Designing a minibinder against a Parasutterella addiction module antidote protein

A protein surface that mixes carboxylates with aromatic and aliphatic side chains poses a double problem: a binder has to cover the greasy parts without stripping water from charges it cannot pair. The site studied here, on an addiction module antidote protein from Parasutterella, presented such a mixture across loops and helices. All structures and binding effects described below were computed, and none was measured.

Target sequence, possibly one domain of the protein: MNKIKLCKPYDPVDYLESKEDYALYLQSCFEDDPGDGSLIKSAILDIAKAKGMAEVARKSGLTREGLYKALGPAGNPKFGTVTKILSALGIELRPIVAPQIKTA

Starting binder, a helical design of 72 residues: PDVEDYVEQIIYLLEQGDYVNLKVLLKFIPRKYPKDIRKLAFEAIARFIEYVKDEKLKERFYNLFYEEFFEQ

In silico complex, binder last:
């Protein structure tokens, strides 16, 4: 008889243990975002979950429900909302010159 | 998560063809572990990648490995 194995789906929250992890994860998602911010938004939600949704909501001036709605798959947060959430996460955005144009 | 958890998740993501999350985990392994432990993990993954049929994903894995260990 075969045993049924429960496979745990990949959850990036399990690997986000420090602010350095948050930064590396978010940077990778900025690199791979298709241009509409969808991957970046998903990454910010994952980081907020790792830090604690209630704490992030309070620090960003949102309700917990508002934070989930803003960062959820259907959310379209204003940029000002995104910057408040990033500040609550202790994350600062800095512009850089893009290193190269993707070639195909 | 320990090194074995990272290796298992990377193999799972390879099987799913999930390059975005694969790249994330490959970057975390180099950051969290001593160099000798990191190389053992990549060598273990390299054994499994020989059975991956997606040639683009295989190429991307080796490119990421090269970037992490040969362009420091």
């Amino acid at each position: 008889m075969n045993k049924i194995k429960l496979c745990k789906p990949y959850d990036p929250v399990d690997y986000l243990e420090s602010k350095e992890d948050y930064a590396l994860y978010l940077q990778s998602c900025f690199e791979d975002d298709p241009g509409d911010g969808s991957l970046i938004k998903s990454a910010i939600l994952d980081i907020a979950k790792a830090k604690g949704m209630a704490e992030v909501a309070r620090k960003s001036g949102l309700t917990r429900e508002g934070l989930y709605k803003a960062l959820g798959p259907a959310g379209n947060p204003k940029f000002g909302t995104v910057t408040k959430i990033l500040s609550a996460l202790g994350i600062e955005l800095r512009p850089i010159v893009a290193p190269q144009i993707k070639t195909a | 998560p320990d090194v074995e958890d990272y290796v298992e998740q990377i193999i799972y993501l390879l099987e799913q063809g999930d390059y975005v999350n694969l790249k994330v985990l490959l970057k975390f392994i180099p950051r969290k572990y001593p160099k000798d432990i990191r190389k053992l993990a990549f060598e273990a993954i390299a054994r499994f990648i020989e059975y991956v049929k997606d040639e683009k994903l295989k190429e991307r894995f080796y490119n990421l490995f090269y970037e992490e260990f040969f362009e420091q």

The starting binder met the target mainly through its first two helices. Each variant was compared with the parent sequence, meaning the best design up to that point. Substitutions always refer to the binder.

The first variant, Y6R/Q9R, changed two residues in helix 1, where Tyr6 lay against target Tyr15 and Gln9 against target Tyr10 and Tyr15. It was predicted to destabilize the complex. No reliable binding pose emerged, so the idea that two added charges suited this aromatic patch poorly remained an inference.

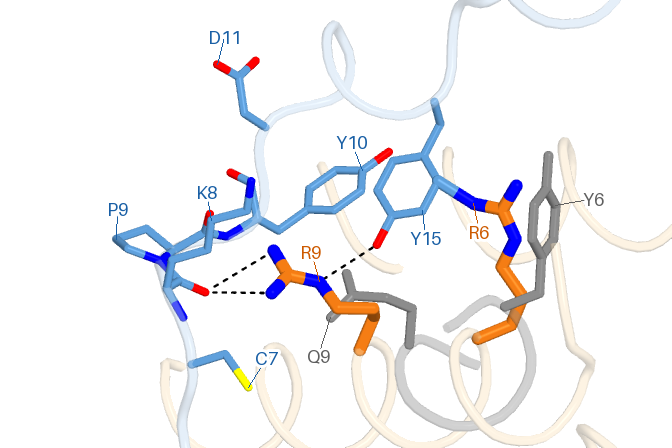
Y6R/Q9R is shown near target Tyr10 and Tyr15, with old side chains gray, new ones orange and target residues blue, as in all close-ups. Dashes in these pictures mark polar contacts in a single prediction; a bond that most other predictions lack is treated as absent in the text.

K27R/K32Q altered helix 2. Lys27 only grazed target Ser28 and Glu31, while Lys32 formed salt bridges with target Glu17 and Asp21. The pair was predicted to destabilize the complex, and the binder could not be placed with confidence. Arginine keeps a positive charge and glutamine does not, making the loss of the Lys32 salt bridges a plausible cause.

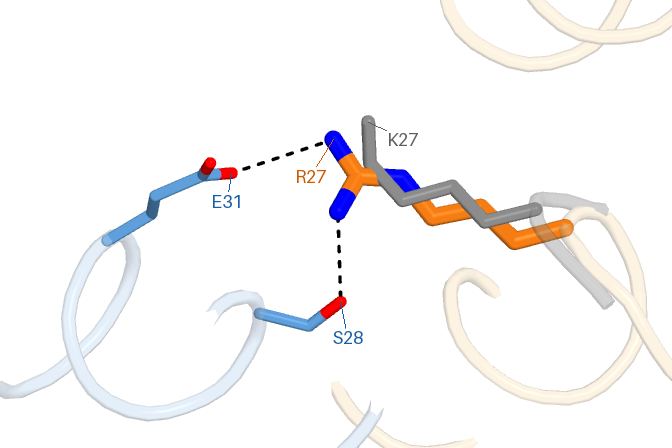
K27R is shown with target Ser28 and Glu31.

In D5I/V20Y, the residues replaced were Asp5, at the fringe of target Tyr15, and Val20, which rested on target Leu39. A less stable complex was predicted, with no dependable pose. Tyrosine may have been too bulky for the valine's place, although the isoleucine could equally have been responsible.

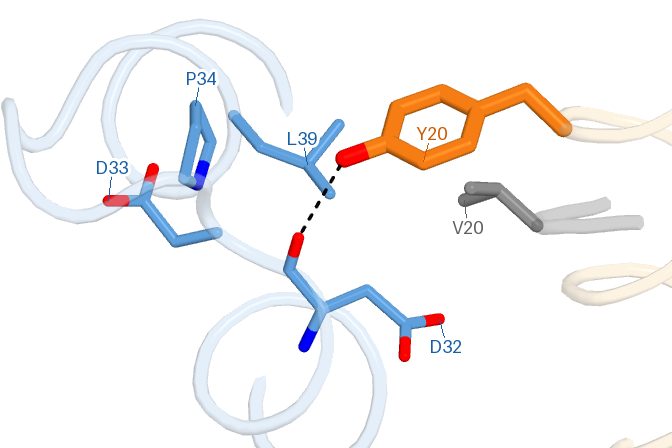
V20Y is shown with target Asp32 and Leu39.

Next came N21D/F28Y. Asn21 touched target Tyr10, and Phe28 lay across target Asp21 and Leu24. These substitutions were predicted to destabilize the complex and left its geometry uncertain. Both preserved shape fairly well, so the cost may have come from bringing a new charge or hydroxyl into a packed region near an acidic surface.

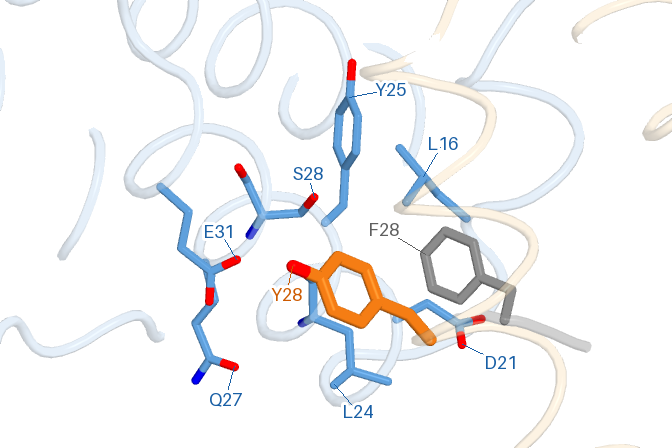
F28Y is overlaid on the parent's pose, beside target Asp21 and Leu24.

Q9A/V24T took Gln9 from target Tyr10 and Tyr15 and replaced Val24, which contacted target Tyr25. Predicted stability was essentially unchanged, and the parent sequence was retained. Ala9 reached only Tyr10, while Thr24, similar in shape to valine, still met Tyr25. Binder Pro1 gained contact with target Glu17 and binder Asp5 a backbone hydrogen bond to Tyr15, perhaps offsetting the loss.

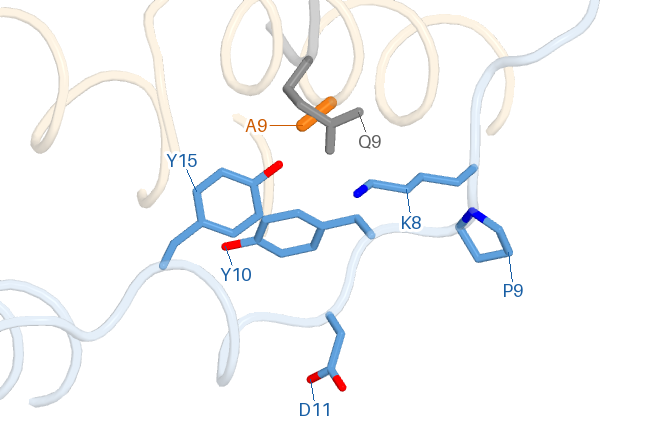
Q9A is shown with target Tyr10 and Tyr15.

L13F/K23R involved Leu13, which sat against target Tyr10, and Lys23, which paired with target Glu31 and Asp32. The prediction was that it would destabilize the complex, and no trustworthy pose was found. Since the positive charge was preserved, the greater bulk of either new side chain was a possible explanation.

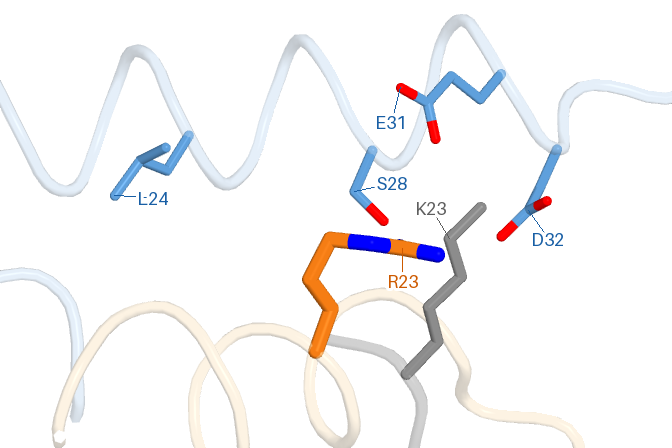
K23R is overlaid on the parent's pose, beside target Glu31 and Asp32.

Y12W/K27R replaced two residues that made only glancing contact, Tyr12 with target Tyr10 and Lys27 with target Ser28 and Glu31. This variant was predicted to stabilize the complex and became the parent sequence. The larger ring of Trp12 covered target Pro9 and Tyr10. Arg27 lay along target Leu24, hydrogen-bonded to Ser28 and formed a salt bridge with Glu31, as its long chain and broad guanidinium group allow. Elsewhere, binder Gln9 bonded to the backbone of target Lys8, and binder Phe28 and the Asp5 backbone engaged target Tyr15. Both substitutions added contacts, so neither could take sole credit.

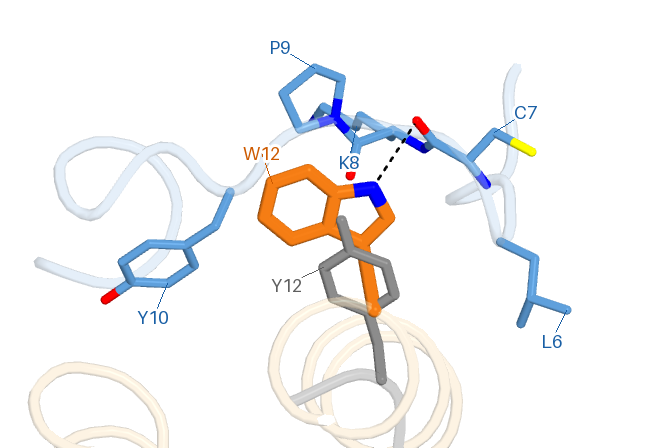
Y12W is shown with target Pro9 and Tyr10.

P1Y/K23E changed the terminal Pro1, then touching target Tyr15 and Glu17, and Lys23, the partner of target Glu31 and Asp32. It was predicted to destabilize the complex severely. The pose was unresolved, but a glutamate facing those carboxylates would be expected to turn attraction into repulsion. The part played by Tyr1 was unknown.

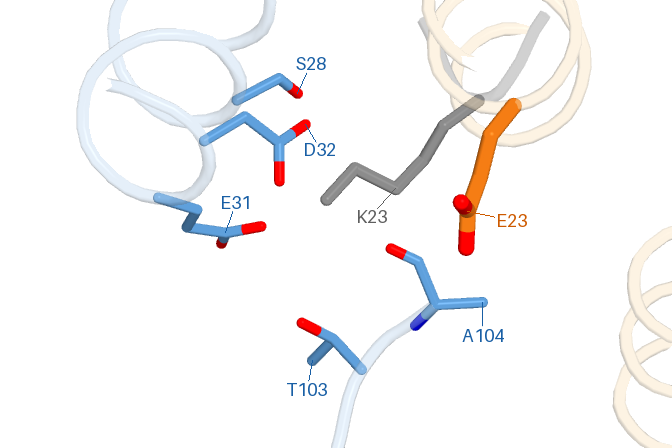
K23E is overlaid on the parent's pose, beside target Glu31 and Asp32.

Q9N/F48Y shortened Gln9, which contacted target Tyr10 and Tyr15 and hydrogen-bonded to Tyr15 and the Lys8 backbone. Phe48, in helix 3, had no consistent target contact. Together the changes were predicted to destabilize the complex. Asn9 kept Tyr10 and the bond to Tyr15 but lost the bond to Lys8. Tyr48 and binder Trp12 met target Ile4, while Trp12 left target Pro9 and binder Arg27 left target Leu24. The new contacts apparently did not compensate for the old.

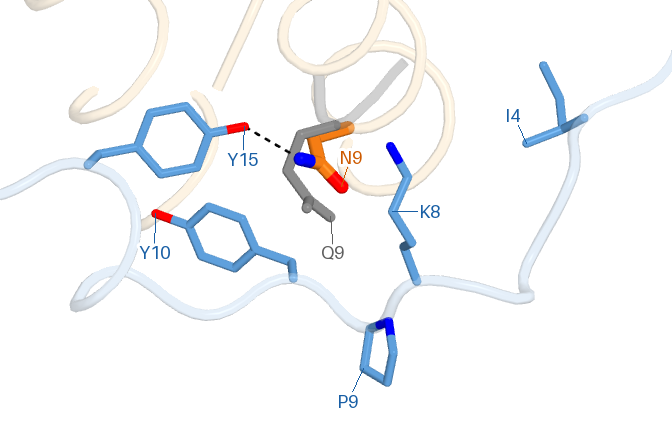
Q9N is shown with target Lys8, Tyr10 and Tyr15.

Leu13 and Asn21, both in contact with target Tyr10, were replaced in L13G/N21H. A large destabilization was predicted, and the model gave no credible pose. Glycine removes the packing side chain and tends to weaken a helix, while histidine may have fitted poorly in the space asparagine left.

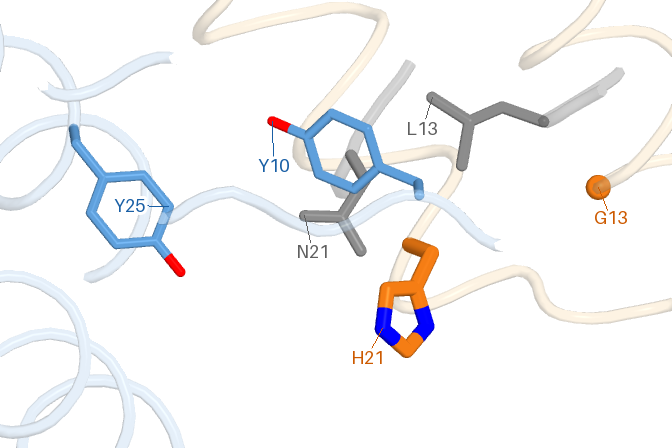
L13G/N21H is shown with target Tyr10 and Tyr25.

R27V/E67K exchanged Arg27, which engaged target Leu24, Ser28 and Glu31, and Glu67, a helix 4 residue with no lasting target contact. This combination was predicted to destabilize the complex strongly, leaving the binder's position uncertain. Valine can form neither the hydrogen bond nor the salt bridge, which made it the likelier cause.

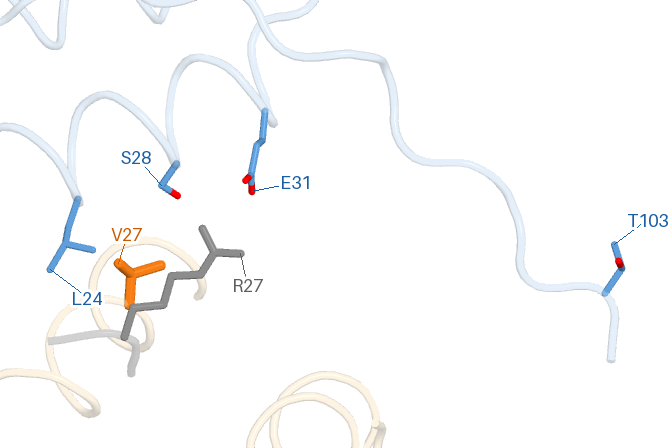
R27V is shown with target Leu24, Ser28 and Glu31.

Q9R/Y19F again changed Gln9, with its contacts to target Lys8, Tyr10 and Tyr15, along with Tyr19, which had no regular target contact. It was predicted to stabilize the complex and was adopted as the parent sequence. Arg9 kept the Lys8 backbone bond and the Tyr10 contact but lost Tyr15, and Phe19 still had no regular partner. Binder Asp5 lost its bond to Tyr15, and binder Trp12 its contact with target Pro9. The contacts did not explain the gain, but arginine was evidently tolerable at position 9 in this setting.

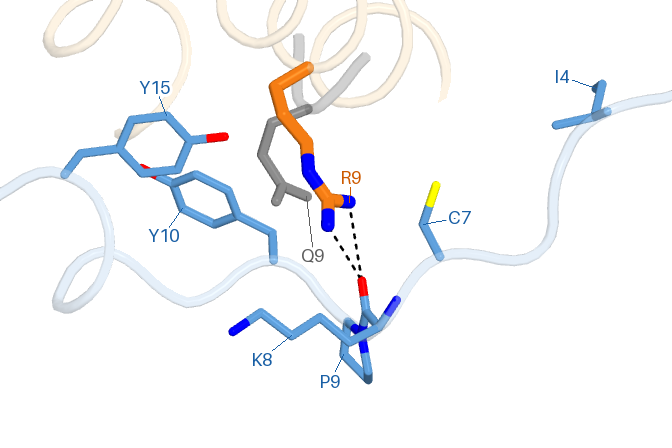
Q9R is shown with target Lys8, Tyr10 and Tyr15.

R9Q/V20T restored glutamine in place of Arg9, which met target Lys8 and Tyr10, and replaced Val20, then against target Asp32 and Leu39. The variant was predicted to stabilize the complex further, so it became the parent sequence, carrying Phe19 with it. Gln9 regained target Tyr15, and binder Trp12 regained target Pro9. Thr20 gave up Leu39 but stayed against Asp32 and hydrogen-bonded to it. A hydroxyl probably suited that carboxylate better than a methyl group, though its effect was not isolated.

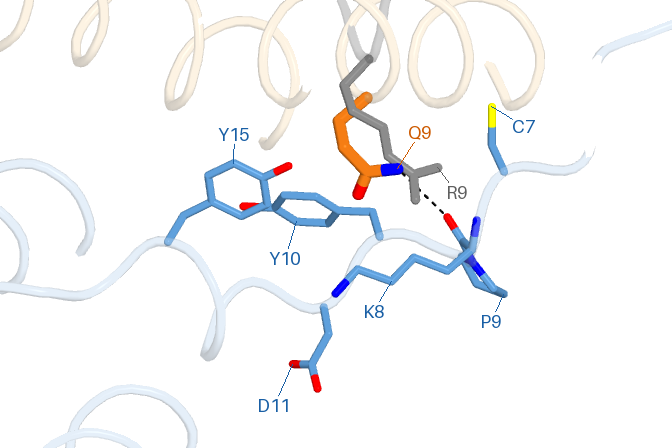
R9Q is shown with target Lys8, Tyr10 and Tyr15.

L13S/N21G returned to Leu13 and Asn21, the neighbors of target Tyr10. It was predicted to destabilize the complex greatly. Ser13 and Gly21 scarcely reached the ring, and binder Gln9 lost its bond to the target Lys8 backbone. Binder Asp5 gained a salt bridge to Lys8, but this seemingly could not make up for the missing packing and two residues less favorable to a helix.

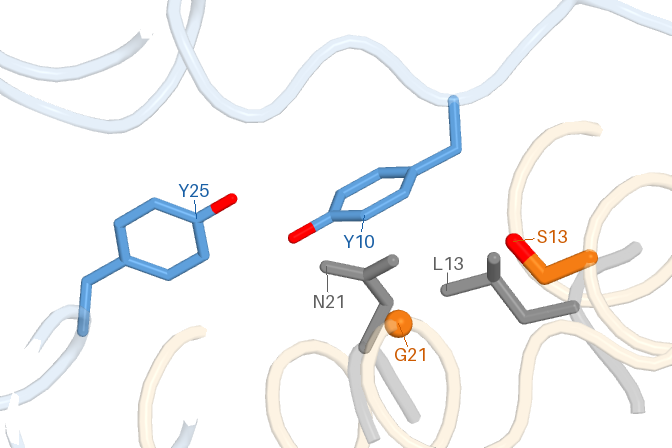
L13S/N21G is shown with target Tyr10 and Tyr25.

In E15Q/K32H, Glu15 had no persistent target contact, whereas Lys32 bridged target Glu17 and Asp21 and hydrogen-bonded to the target Tyr15 backbone. The predicted result was a much less stable complex. Gln15 gained no partner, and His32 made only a hydrogen bond to Asp21. Shorter and mostly uncharged, histidine was probably a poor replacement for lysine in this acidic spot.

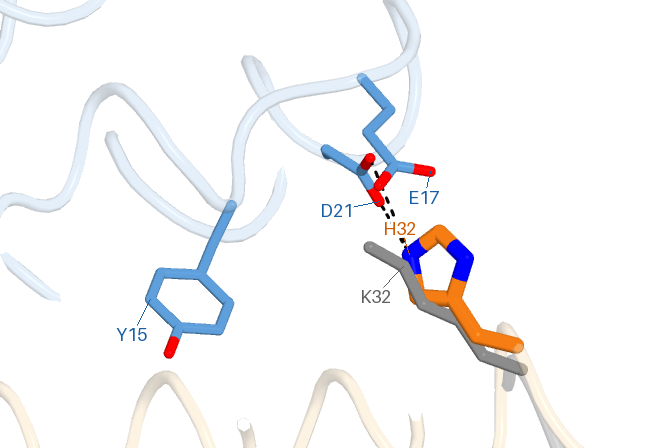
K32H is shown with target Tyr15, Glu17 and Asp21.

Y6A/K32E trimmed Tyr6, which lay against target Tyr15, and reversed the charge of Lys32, the partner of target Glu17 and Asp21. This too was predicted to destabilize the complex sharply. Ala6 still touched Tyr15, but Glu32 lost the salt bridges and sat close to the like charge of Glu17. Neighboring contacts also shifted. Repulsion was a likely contributor, consistent with the other variants that gave up Lys32.

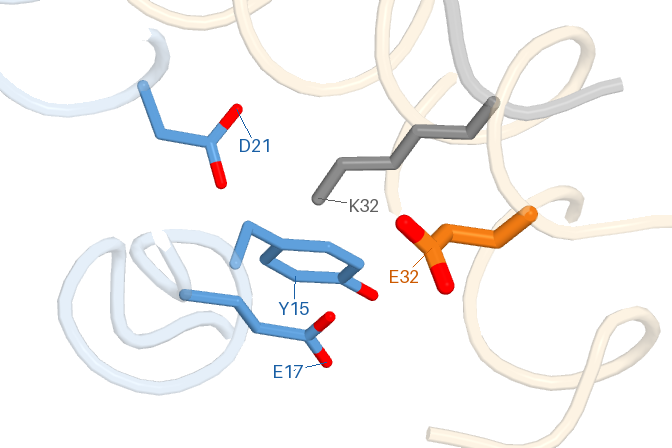
K32E is shown with target Glu17 and Asp21.

T20A/F28M replaced Thr20, hydrogen-bonded to target Asp32, and Phe28, which spanned target Tyr15, Leu16, Asp21 and Leu24. The complex was predicted to be far less stable. Ala20 only brushed Asp32, Met28 kept just Asp21 and Leu24, and binder Arg31 lost its contact with target Glu20 and its salt bridge to Asp21. Both the missing hydroxyl and the loss of a broad, rigid ring could have contributed.

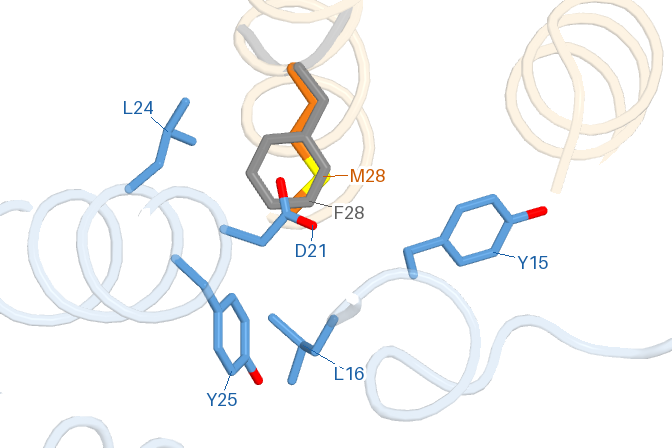
F28M is shown with target Tyr15, Leu16, Asp21 and Leu24.

W12Y/R27K put the starting residues back in place of Trp12, on target Pro9 and Tyr10, and Arg27, on target Leu24, Ser28 and Glu31. The reversal was predicted to destabilize the complex substantially, and no convincing pose remained. This supported the value of the tryptophan and arginine as a pair, without separating their contributions.

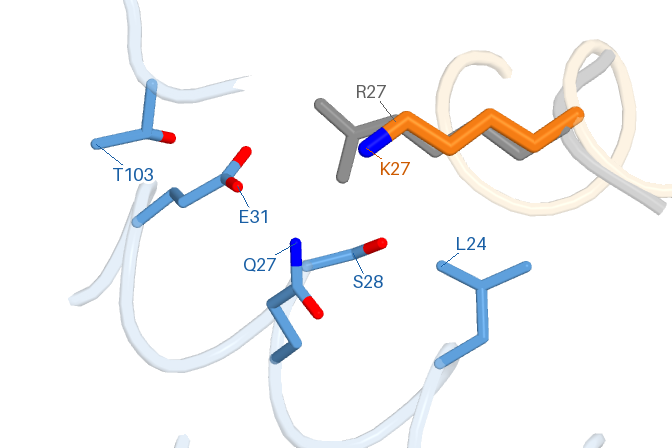
R27K is overlaid on the parent's pose, beside target Leu24, Ser28 and Glu31.

T20H/K23E changed Thr20, bonded to target Asp32, and Lys23, paired with target Glu31 and Asp32. It was predicted to destabilize the complex heavily, with no reliable pose. As in P1Y/K23E, charge repulsion was the natural suspect, although the larger histidine may have added to the penalty.

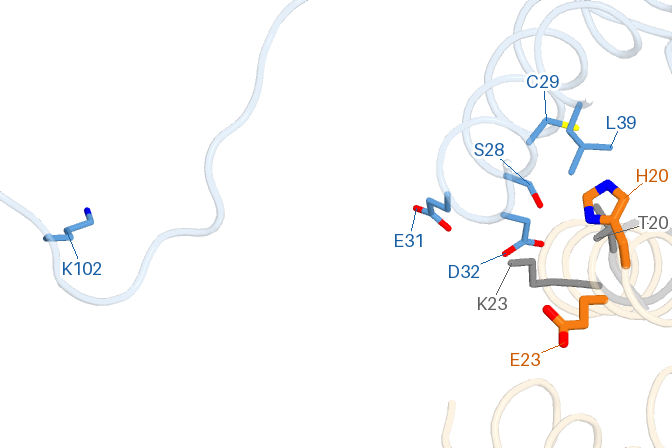
T20H/K23E is shown with target Glu31, Asp32 and Leu39.

The best design overall was the one produced by R9Q/V20T, which differed from the start by Y12W/Y19F/V20T/K27R. It was predicted to form a far more stable complex than the starting binder, with a confidently modelled interface.

Final sequence: PDVEDYVEQIIWLLEQGDFTNLKVLLRFIPRKYPKDIRKLAFEAIARFIEYVKDEKLKERFYNLFYEEFFEQ

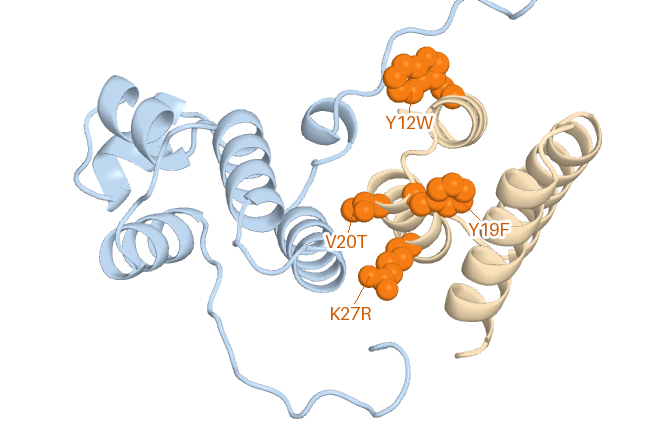
The whole final complex is shown with the target pale blue, the binder pale orange and the side chains that differ from the start as orange spheres.

Because substitutions came in pairs, the preferences at single positions remained inferences. Around target Pro9, Tyr10 and Tyr15, the predictions favored close packing by binder Trp12, Leu13 and Asn21, with Tyr6 and Leu25 also in contact. They favored keeping Phe28 across target Tyr15, Leu16 and Leu24. Position 9 was more permissive: glutamine reached the target Lys8 backbone and both tyrosines, but alanine and arginine were each tolerated in one setting. Position 24 accepted valine or threonine against target Tyr25.

Along the acidic stretch, the predictions favored long, positively charged binder side chains: Lys32 for target Glu17 and Asp21, Lys23 for target Glu31 and Asp32, and Arg27 for target Ser28 and Glu31. The small hydrogen-bond donor Thr20 complemented target Asp32. They argued against acidic residues at binder positions 23 and 32, loss of charge at 27 or 32, bulky rings at 20, and shrinking the side chains that cover target Tyr10 from positions 13 and 21.